Mutating an antibody Fv against a VRR-NUC domain protein

The target, a VRR-NUC domain-containing protein from a Caulobacteraceae bacterium: MRREPLERTIVAKVMAQARSLGWWVMKTHGGSYGTVVGLPDVLAIKDGRAAWIEVKRPGCDPTRVQLHRQRELASFGCAVTTVTSAADARHFLESLQ

The starting antibody Fv: VH: EVQLQQSGAELVKPGASVKISCKASGYTFTESPMNWVKQSRGKSLEWIGYIDPEDGDTNYNQRFKGKATLTVDKSSSTAYIQLNSLTSEDSAVYYCARNEGDSPSGLYYWGQGTSVTVSS VL: DIVMTQTTSSLSASLGDRVTISCRASQDVQLKLNWYQQKPDGTVKLLLYYVKLLHSGVPSRFSGSGSGTDYSLTISNLEPEDIATYYCQQSQYGRATFGGGTKLEIK

Structure prediction before any mutation:
Amino acid sequence: MRREPLERTIVAKVMAQARSLGWWVMKTHGGSYGTVVGLPDVLAIKDGRAAWIEVKRPGCDPTRVQLHRQRELASFGCAVTTVTSAADARHFLESLQ
Amino acid sequence: EVQLQQSGAELVKPGASVKISCKASGYTFTESPMNWVKQSRGKSLEWIGYIDPEDGDTNYNQRFKGKATLTVDKSSSTAYIQLNSLTSEDSAVYYCARNEGDSPSGLYYWGQGTSVTVSS
Amino acid sequence: DIVMTQTTSSLSASLGDRVTISCRASQDVQLKLNWYQQKPDGTVKLLLYYVKLLHSGVPSRFSGSGSGTDYSLTISNLEPEDIATYYCQQSQYGRATFGGGTKLEIK
Repeated sequence: MRREPLERTIVAKVMAQARSLGWWVMKTHGGSYGTVVGLPDVLAIKDGRAAWIEVKRPGCDPTRVQLHRQRELASFGCAVTTVTSAADARHFLESLQ
Repeated sequence: EVQLQQSGAELVKPGASVKISCKASGYTFTESPMNWVKQSRGKSLEWIGYIDPEDGDTNYNQRFKGKATLTVDKSSSTAYIQLNSLTSEDSAVYYCARNEGDSPSGLYYWGQGTSVTVSS
Repeated sequence: DIVMTQTTSSLSASLGDRVTISCRASQDVQLKLNWYQQKPDGTVKLLLYYVKLLHSGVPSRFSGSGSGTDYSLTISNLEPEDIATYYCQQSQYGRATFGGGTKLEIK
């Protein structure tokens, strides 16, 4: 059986990349009390800018709720992306600097 | 210097299979995925898929599932694409190209291309 | 399937000119947009990744812009070596598609 990278492993690497670029980083927790449904997995903040990063295994699309949330966050001026690797996340954050 | 050297041109009959090699040098082979791209004469580039040389994991464009099989030989730093059940629609130049990092952040280095001609 | 469209299939310009090549995606690609140069001999090179980041060794006269579904490549101070076909490519969700290409000729 072929193994795919675990999403949690990718999330951890994404957070490490964001920290290395000087971003304050928080992992969101789906299904927690008081949280909105469909939040991206990682919030990164630097110089007053919010960047929201949804993490997926390669070949997996965001859910409809996740896409709606991303559009909503973007409408408030946040940077938003979906990544399938830590390199994607690094390039996204570098493009904002 | 990073180099991707592909095997030579192939002239094959319909229904046959072909295997194209891409030998990598100038970097640690297992650090970057290897991608394959098809270009039919006079047409655009078409992504076939990639293989992670570390564990052999693949990600295919749906159009090429069943047509293409990607493999690697870590000991020789060589990636392969096998194309099965060839038809005239498979006649094209095939490129290998590597990412930088995990994938897919851009195809940084490209092989010279391998022409495959399928004719009766 | 995210379709990438380059509506201009060919264009001519003079040495020293500034040209802009457009690329449109069928849906938001979230800045995962790359540009490639293919020389007439078939050689392909990465120019820009993540819209505007220059690949190593690429001259600064190449620049990129855009967001959402609309992207562009600008080449300033055209040189003879810029005779090539230029492709945009998106990489959303670990899948890639290329635009149809824009062939640049110098008068």

The site spanned the target's C-terminal helix (Asp88, His91, Phe92, Ser95), a strand (Val80 to Thr82), the loop leading from it (Thr84, Ser85), and a neighboring loop and helix (Gly59 to Gln70). Below, H: and L: mark the antibody's heavy and light chains, and unprefixed residues are the target's. Numbering is sequential along each chain.

The light chain made most of the starting contacts. L:Tyr49 and L:Tyr50 lay against the C-terminal helix, L:Gln30 and L:Lys32 hydrogen-bonded to the strand, and L:Tyr93 and L:Arg95 held the Gly59 loop. All structures and binding effects here are model predictions, and experiments might show something different.

1. The first mutant combined H:Pro53Ala, H:Ser105Thr and L:Leu31Ile. The proline had no steady contact, the serine grazed Asp88 and His91, and the leucine brushed Ser95. The way I see it, the prediction was a loss for binding against the starting design. The model could not place the mutant reliably, so no single mutation could be blamed.

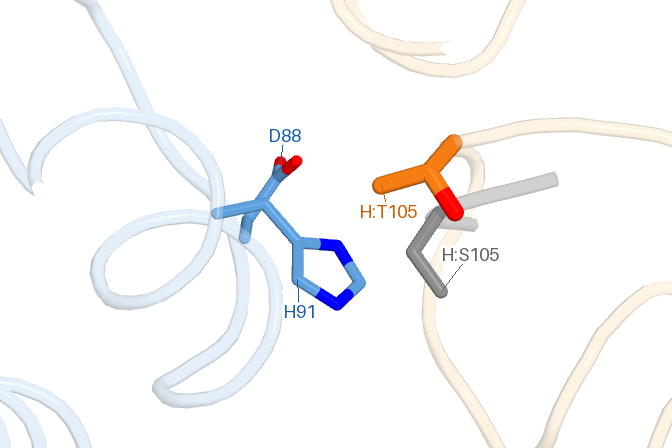
H:Ser105Thr near Asp88 and His91, with the old side chain gray, the new one orange and target residues blue. These views use one predicted model apiece and draw its polar contacts as dashes; some don't hold up in repeat predictions, and the text doesn't count them.

2. Next came H:Ser103Thr and L:Tyr93Thr. The serine skimmed Thr84, Ser85 and Asp88, while the tyrosine packed against Asp61, Pro62 and Thr82 and made a backbone hydrogen bond with Gly59. The pair likely made a looser binder, according to the model. Its pose was uncertain, but threonine plausibly could not cover the surface the ring had.

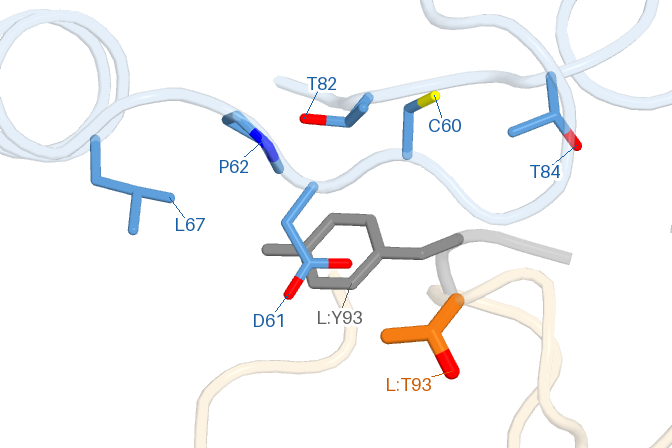
L:Tyr93Thr beside Asp61, Pro62, Leu67 and Thr82.

3. H:Ser103Ile changed the same serine, alongside L:Arg95Lys, where the arginine formed a salt bridge with Asp61 and bonded to Gly59's backbone. With these, the Fv was predicted to bind more avidly, and it became the current lead. The isoleucine only grazed Thr84 and the lysine held nothing steadily. The pose shifted: H:Asp102 gained a hydrogen bond to Ser85, though close to the like-charged Asp88, and L:Gln30 reached Val80. Several light-chain contacts disappeared, so the gain had no clear explanation.

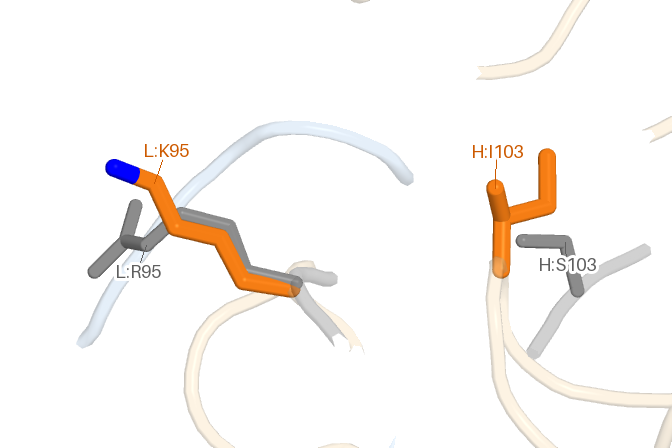
The positions of H:Ser103Ile and L:Arg95Lys.

4. H:Glu100Asn and H:Pro104Leu replaced two CDR-H3 residues without steady target contacts. Relative to the current lead, they made the computed interaction much weaker. No dependable pose emerged. Removing a charge and a rigid proline may have changed the loop's shape.

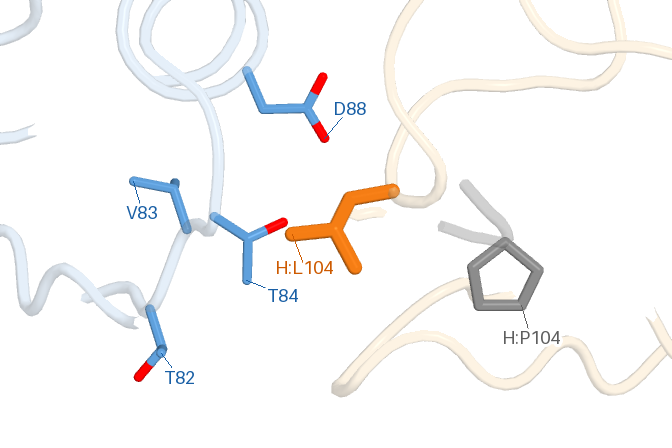
H:Pro104Leu near Thr82, Val83, Thr84 and Asp88.

5. H:Pro104Leu was then paired with H:Pro33Ala in CDR-H1, where the proline also lacked a lasting contact. Following these mutations, the Fv was expected to bind far less tightly. Its placement was again unresolved, leaving no contacts to interpret.

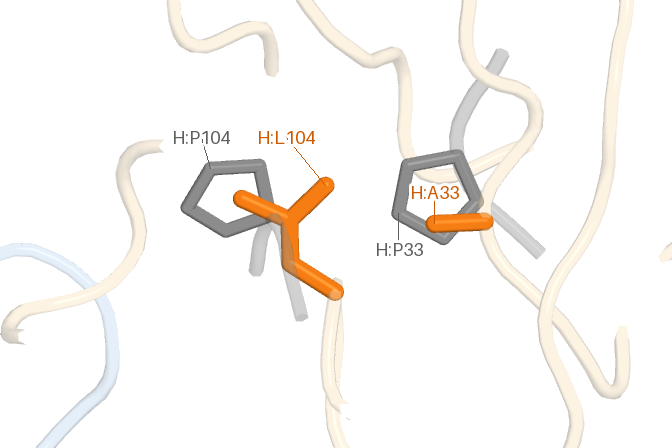
The positions of H:Pro33Ala and H:Pro104Leu.

6. This mutant combined H:Pro104Leu, H:Tyr108Phe and L:Lys95Arg. Of the old residues, only the tyrosine reached the target, lightly, at His91. The variant showed much poorer predicted binding and no trustworthy pose. All three mutants with H:Leu104 had fared badly, and all had kept H:Ile103 next door.

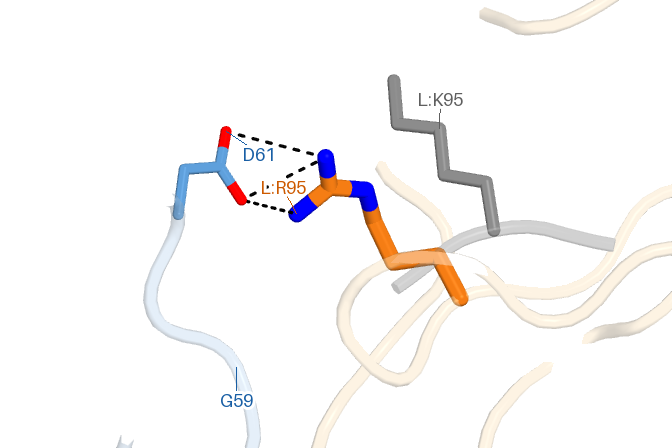
L:Lys95Arg near Gly59 and Asp61.

7. H:Pro33Ala and H:Pro104Leu returned with H:Ile103Ser, replacing two noncontacting prolines and the isoleucine that grazed Thr84. As I read it, the prediction was a large gain for binding, and all three entered the current lead. H:Ser103 and the backbone of H:Leu104 both hydrogen-bonded to Asp88, while H:Ala33 stayed clear of the target. H:Asp102 lost its Ser85 bond but also its unfavorable closeness to Asp88, and L:Tyr50 gained a backbone bond to Ser95.

Only position H:103 separated this from mutant 5, so serine was decisive in this setting. Its hydroxyl can donate a hydrogen bond to a carboxylate, as can leucine's backbone NH, which proline lacks. The two positions probably worked together.

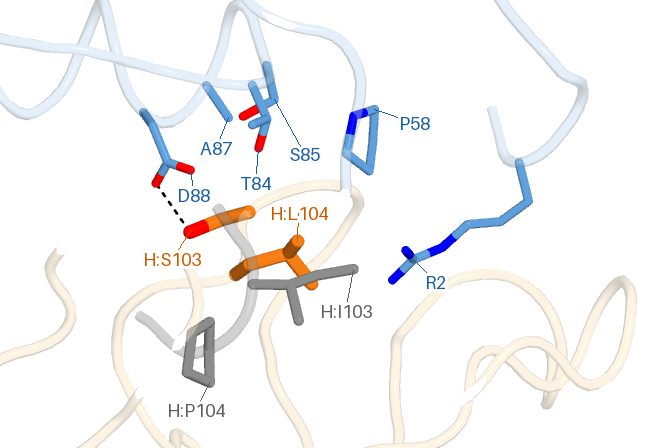
H:Ile103Ser and H:Pro104Leu near Thr84, Ser85, Ala87 and Asp88.

8. H:Ser32Leu replaced a serine with no regular partner, and H:Tyr108Phe the tyrosine skimming His91. The model rated this a looser binder than the current lead. Neither new side chain engaged the target, and H:Asp102 gained a backbone bond to Ser85. The contacts did not explain the decline.

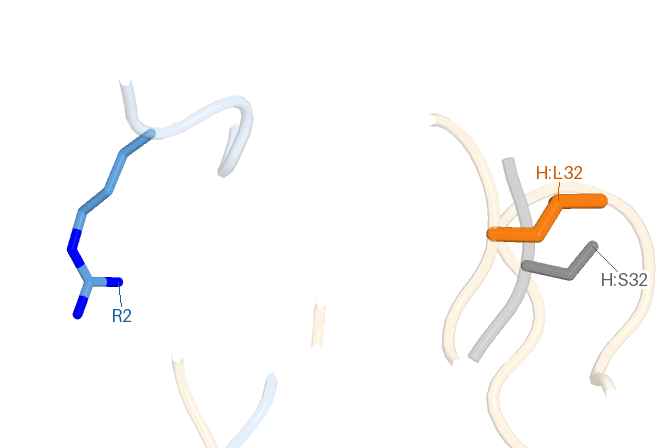
H:Ser32Leu near Arg2.

9. L:Tyr49Trp and L:Lys52Phe both faced the C-terminal helix. The tyrosine packed against His91, and the lysine lay on Ser95 and bonded to the backbones of Ser95 and Gln97. With them, the Fv was predicted to bind far less avidly. The model found no convincing pose. Phenylalanine cannot donate lysine's hydrogen bonds, and tryptophan may have crowded His91.

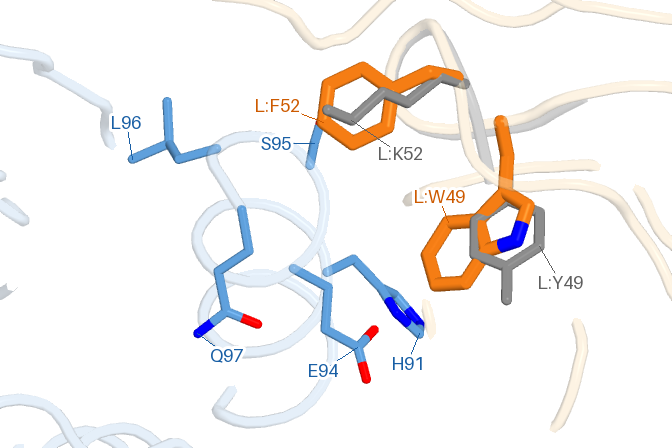
L:Tyr49Trp and L:Lys52Phe beside His91 and Glu94 to Gln97.

10. H:Asp52Trp replaced an aspartate salt-bridged to Arg2, and L:Leu31Thr a leucine resting on Phe92 and Leu96. Together they made the modelled interaction weaker. Tryptophan still packed against Arg2 but could not pair with its charge, and threonine only brushed Phe92 and Ser95. The H:Leu104 bond to Asp88 also went. Either the lost charge or the thinner hydrophobic contact could have mattered.

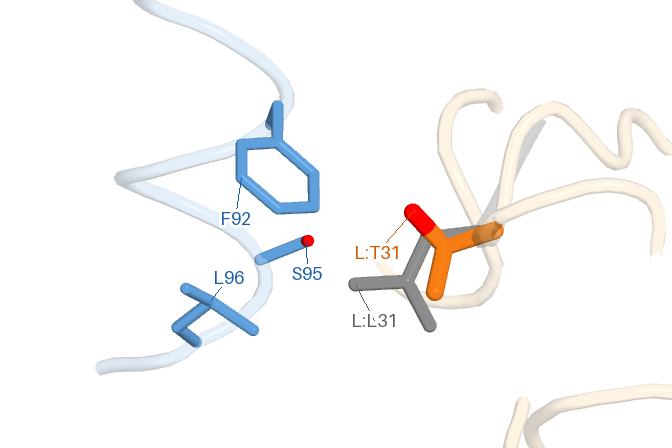
L:Leu31Thr beside Phe92, Ser95 and Leu96.

11. L:Lys32Gln and L:Lys52Asn replaced lysines that bonded to the target's backbone, the first at Thr82 and the second at Ser95 and Gln97. Following this change, the Fv was expected to bind much less tightly, and its pose was unclear. The shorter, neutral amides perhaps could not match lysine's reach or its attraction to carbonyl oxygens.

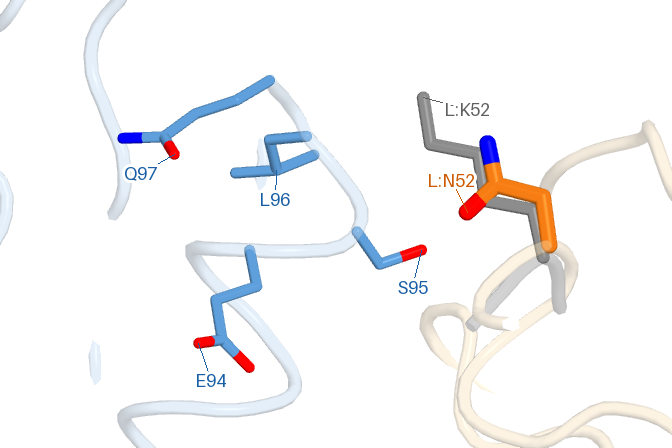
L:Lys52Asn near Glu94, Ser95, Leu96 and Gln97.

12. This mutant carried H:Gly101Thr, H:Leu104Met and L:Leu53Glu. The glycine had no stable contact, H:Leu104 bonded to Asp88, and L:Leu53 packed against His91 and Glu94. It showed far poorer computed binding. Threonine and glutamate found no partners, methionine settled on Pro58, and the pose shifted. Both CDR-H3 bonds to Asp88 vanished, and new light-chain bonds to Gly59 and Asp61 did not compensate. Repulsion between the glutamate and Glu94 may have contributed.

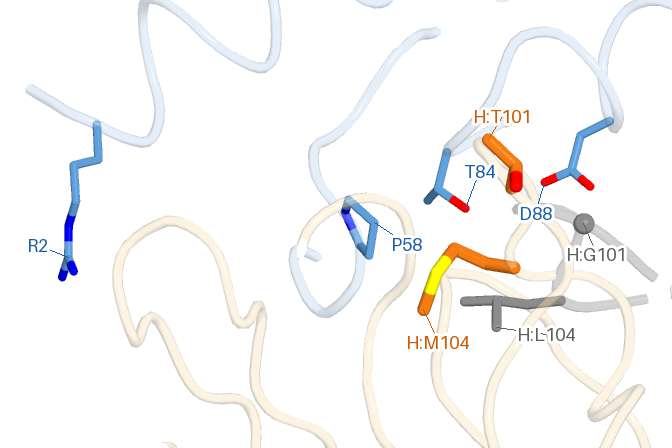
H:Gly101Thr and H:Leu104Met near Arg2, Pro58, Thr84 and Asp88.

13. H:Tyr108Phe was paired with L:Leu31Ile, changing the tyrosine at the edge of His91 and the leucine on Phe92 and Leu96. To my eye, the prediction was a gain for binding, and both joined the current lead. Isoleucine kept the hydrophobic contact with Phe92, the phenylalanine had no steady partner, and H:Asp102 gained a backbone bond to Ser85. That bond may have helped, but mutant 8 had it too, and both mutations had appeared in losing combinations, so neither earned sole credit.

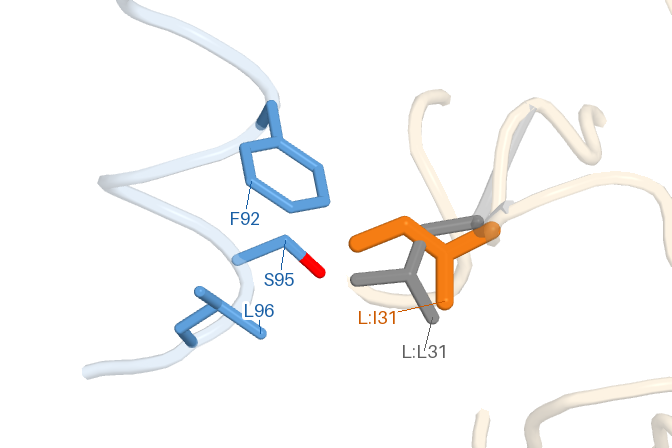
L:Leu31Ile beside Phe92, Ser95 and Leu96.

14. H:Asp57Glu lengthened an aspartate that grazed Met1, and L:Ile31Leu reverted the residue on Phe92. The result was predicted to be neither appreciably tighter nor looser, so the current lead stayed. Glutamate made no lasting contact, leucine covered Phe92 and Leu96, and L:Leu53 slipped off Ser95. Either branched hydrocarbon seemed to suit this patch.

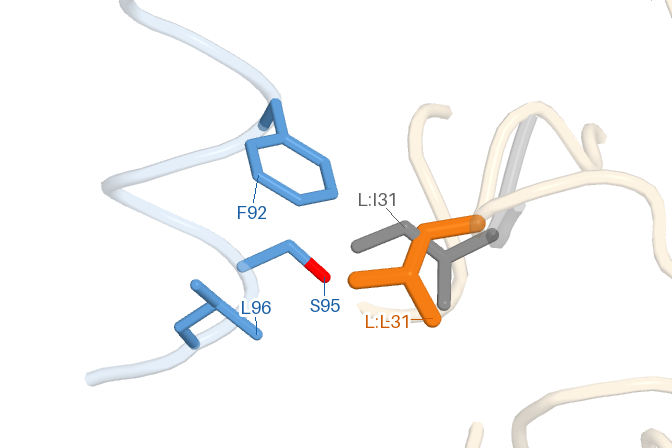
L:Ile31Leu beside Phe92, Ser95 and Leu96.

15. H:Asp57Val altered the same aspartate near Met1, while L:Tyr49Gln replaced the ring on His91. With these, the model suggested, the Fv bound less avidly. Valine stayed off the target, glutamine only brushed His91, and H:Asp102 lost its Ser85 bond. A flexible amide was probably a poor substitute for a flat ring against histidine.

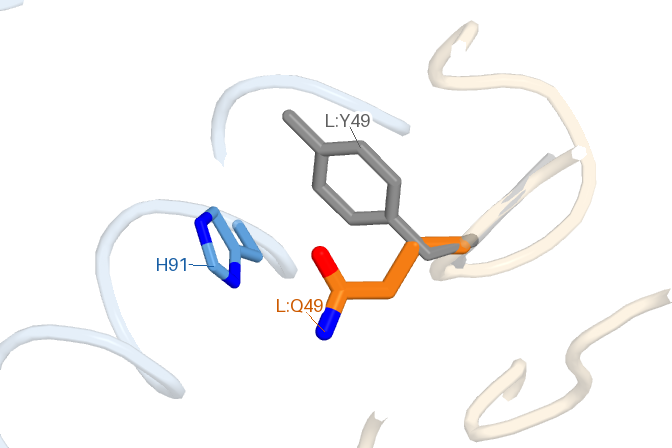
L:Tyr49Gln beside His91.

16. H:Leu104Pro and L:Lys95Arg restored two starting residues, replacing the leucine bonded to Asp88 and a lysine with no steady contact. Relative to the current lead, they made the predicted interaction much weaker. Arginine regained its Asp61 salt bridge and L:Tyr93 reached Thr82, but proline could only pack against Asp88. I inferred that, beside H:Ser103, the backbone hydrogen bond was worth more than the salt bridge, although the two mutations were not separated.

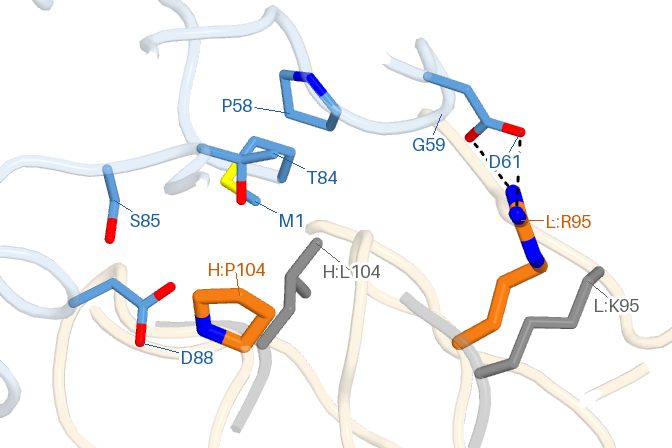
H:Leu104Pro and L:Lys95Arg near Gly59, Asp61, Thr84, Ser85 and Asp88.

17. H:Asp52Glu changed an aspartate now only skimming Arg2 and Arg3, and L:Ile31Asp the isoleucine on Phe92. Following these, the Fv was expected to bind less tightly. Neither new residue held the target. The pose shifted, gaining contacts at Thr81, Gly59 and Asp61 but losing the H:Leu104 and L:Tyr50 bonds to Asp88. A carboxylate was likely unwelcome beside hydrophobic Phe92.

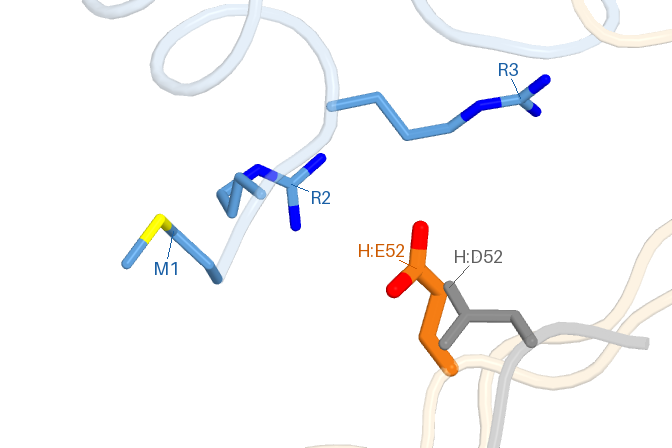
H:Asp52Glu near Met1, Arg2 and Arg3.

The best design was mutant 13, with a confidently modelled interface and far better predicted binding than the start. It carried H:Pro33Ala, H:Pro104Leu, H:Tyr108Phe, L:Leu31Ile and L:Arg95Lys.

Its sequence: VH: EVQLQQSGAELVKPGASVKISCKASGYTFTESAMNWVKQSRGKSLEWIGYIDPEDGDTNYNQRFKGKATLTVDKSSSTAYIQLNSLTSEDSAVYYCARNEGDSLSGLFYWGQGTSVTVSS VL: DIVMTQTTSSLSASLGDRVTISCRASQDVQIKLNWYQQKPDGTVKLLLYYVKLLHSGVPSRFSGSGSGTDYSLTISNLEPEDIATYYCQQSQYGKATFGGGTKLEIK

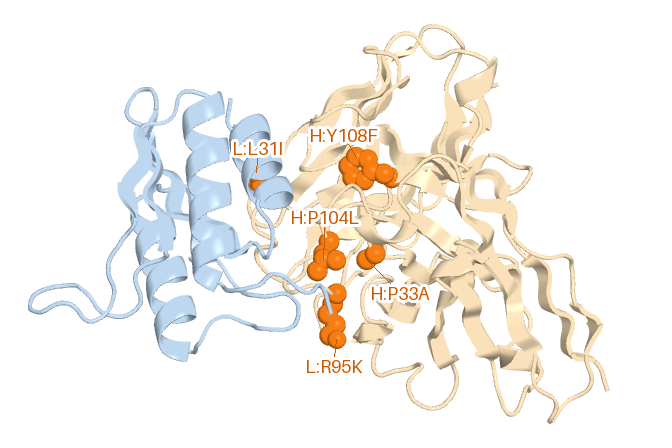
The final complex, with the target pale blue, the binder pale orange and side chains that differ from the start as orange spheres.

What this target wants, going by the predictions, is chiefly a grip on its C-terminal helix. They favored hydrogen-bond donors around Asp88: serine at H:103, a free backbone NH at H:104, supplied by leucine, and L:Tyr50. Further along, they favored tyrosine at L:49 against His91, isoleucine or leucine at L:31 against Phe92, leucine at L:53 over His91 and Glu94, and lysine at L:52 reaching the backbone of Ser95 and Gln97. L:Gln30 and L:Lys32 supplied polar contacts to the strand, H:Asp102 met Ser85, and L:Tyr93 covered Pro62 and Leu67.

The predictions argued against pairing H:Ile103 with H:Leu104, placing polar or acidic residues at L:31 or L:53, replacing L:Tyr49 or the lysines at L:32 and L:52, and trading bonds to Asp88 for contacts at Gly59 and Asp61. Every mutant carried several mutations, so most of these preferences remain inferences from combinations.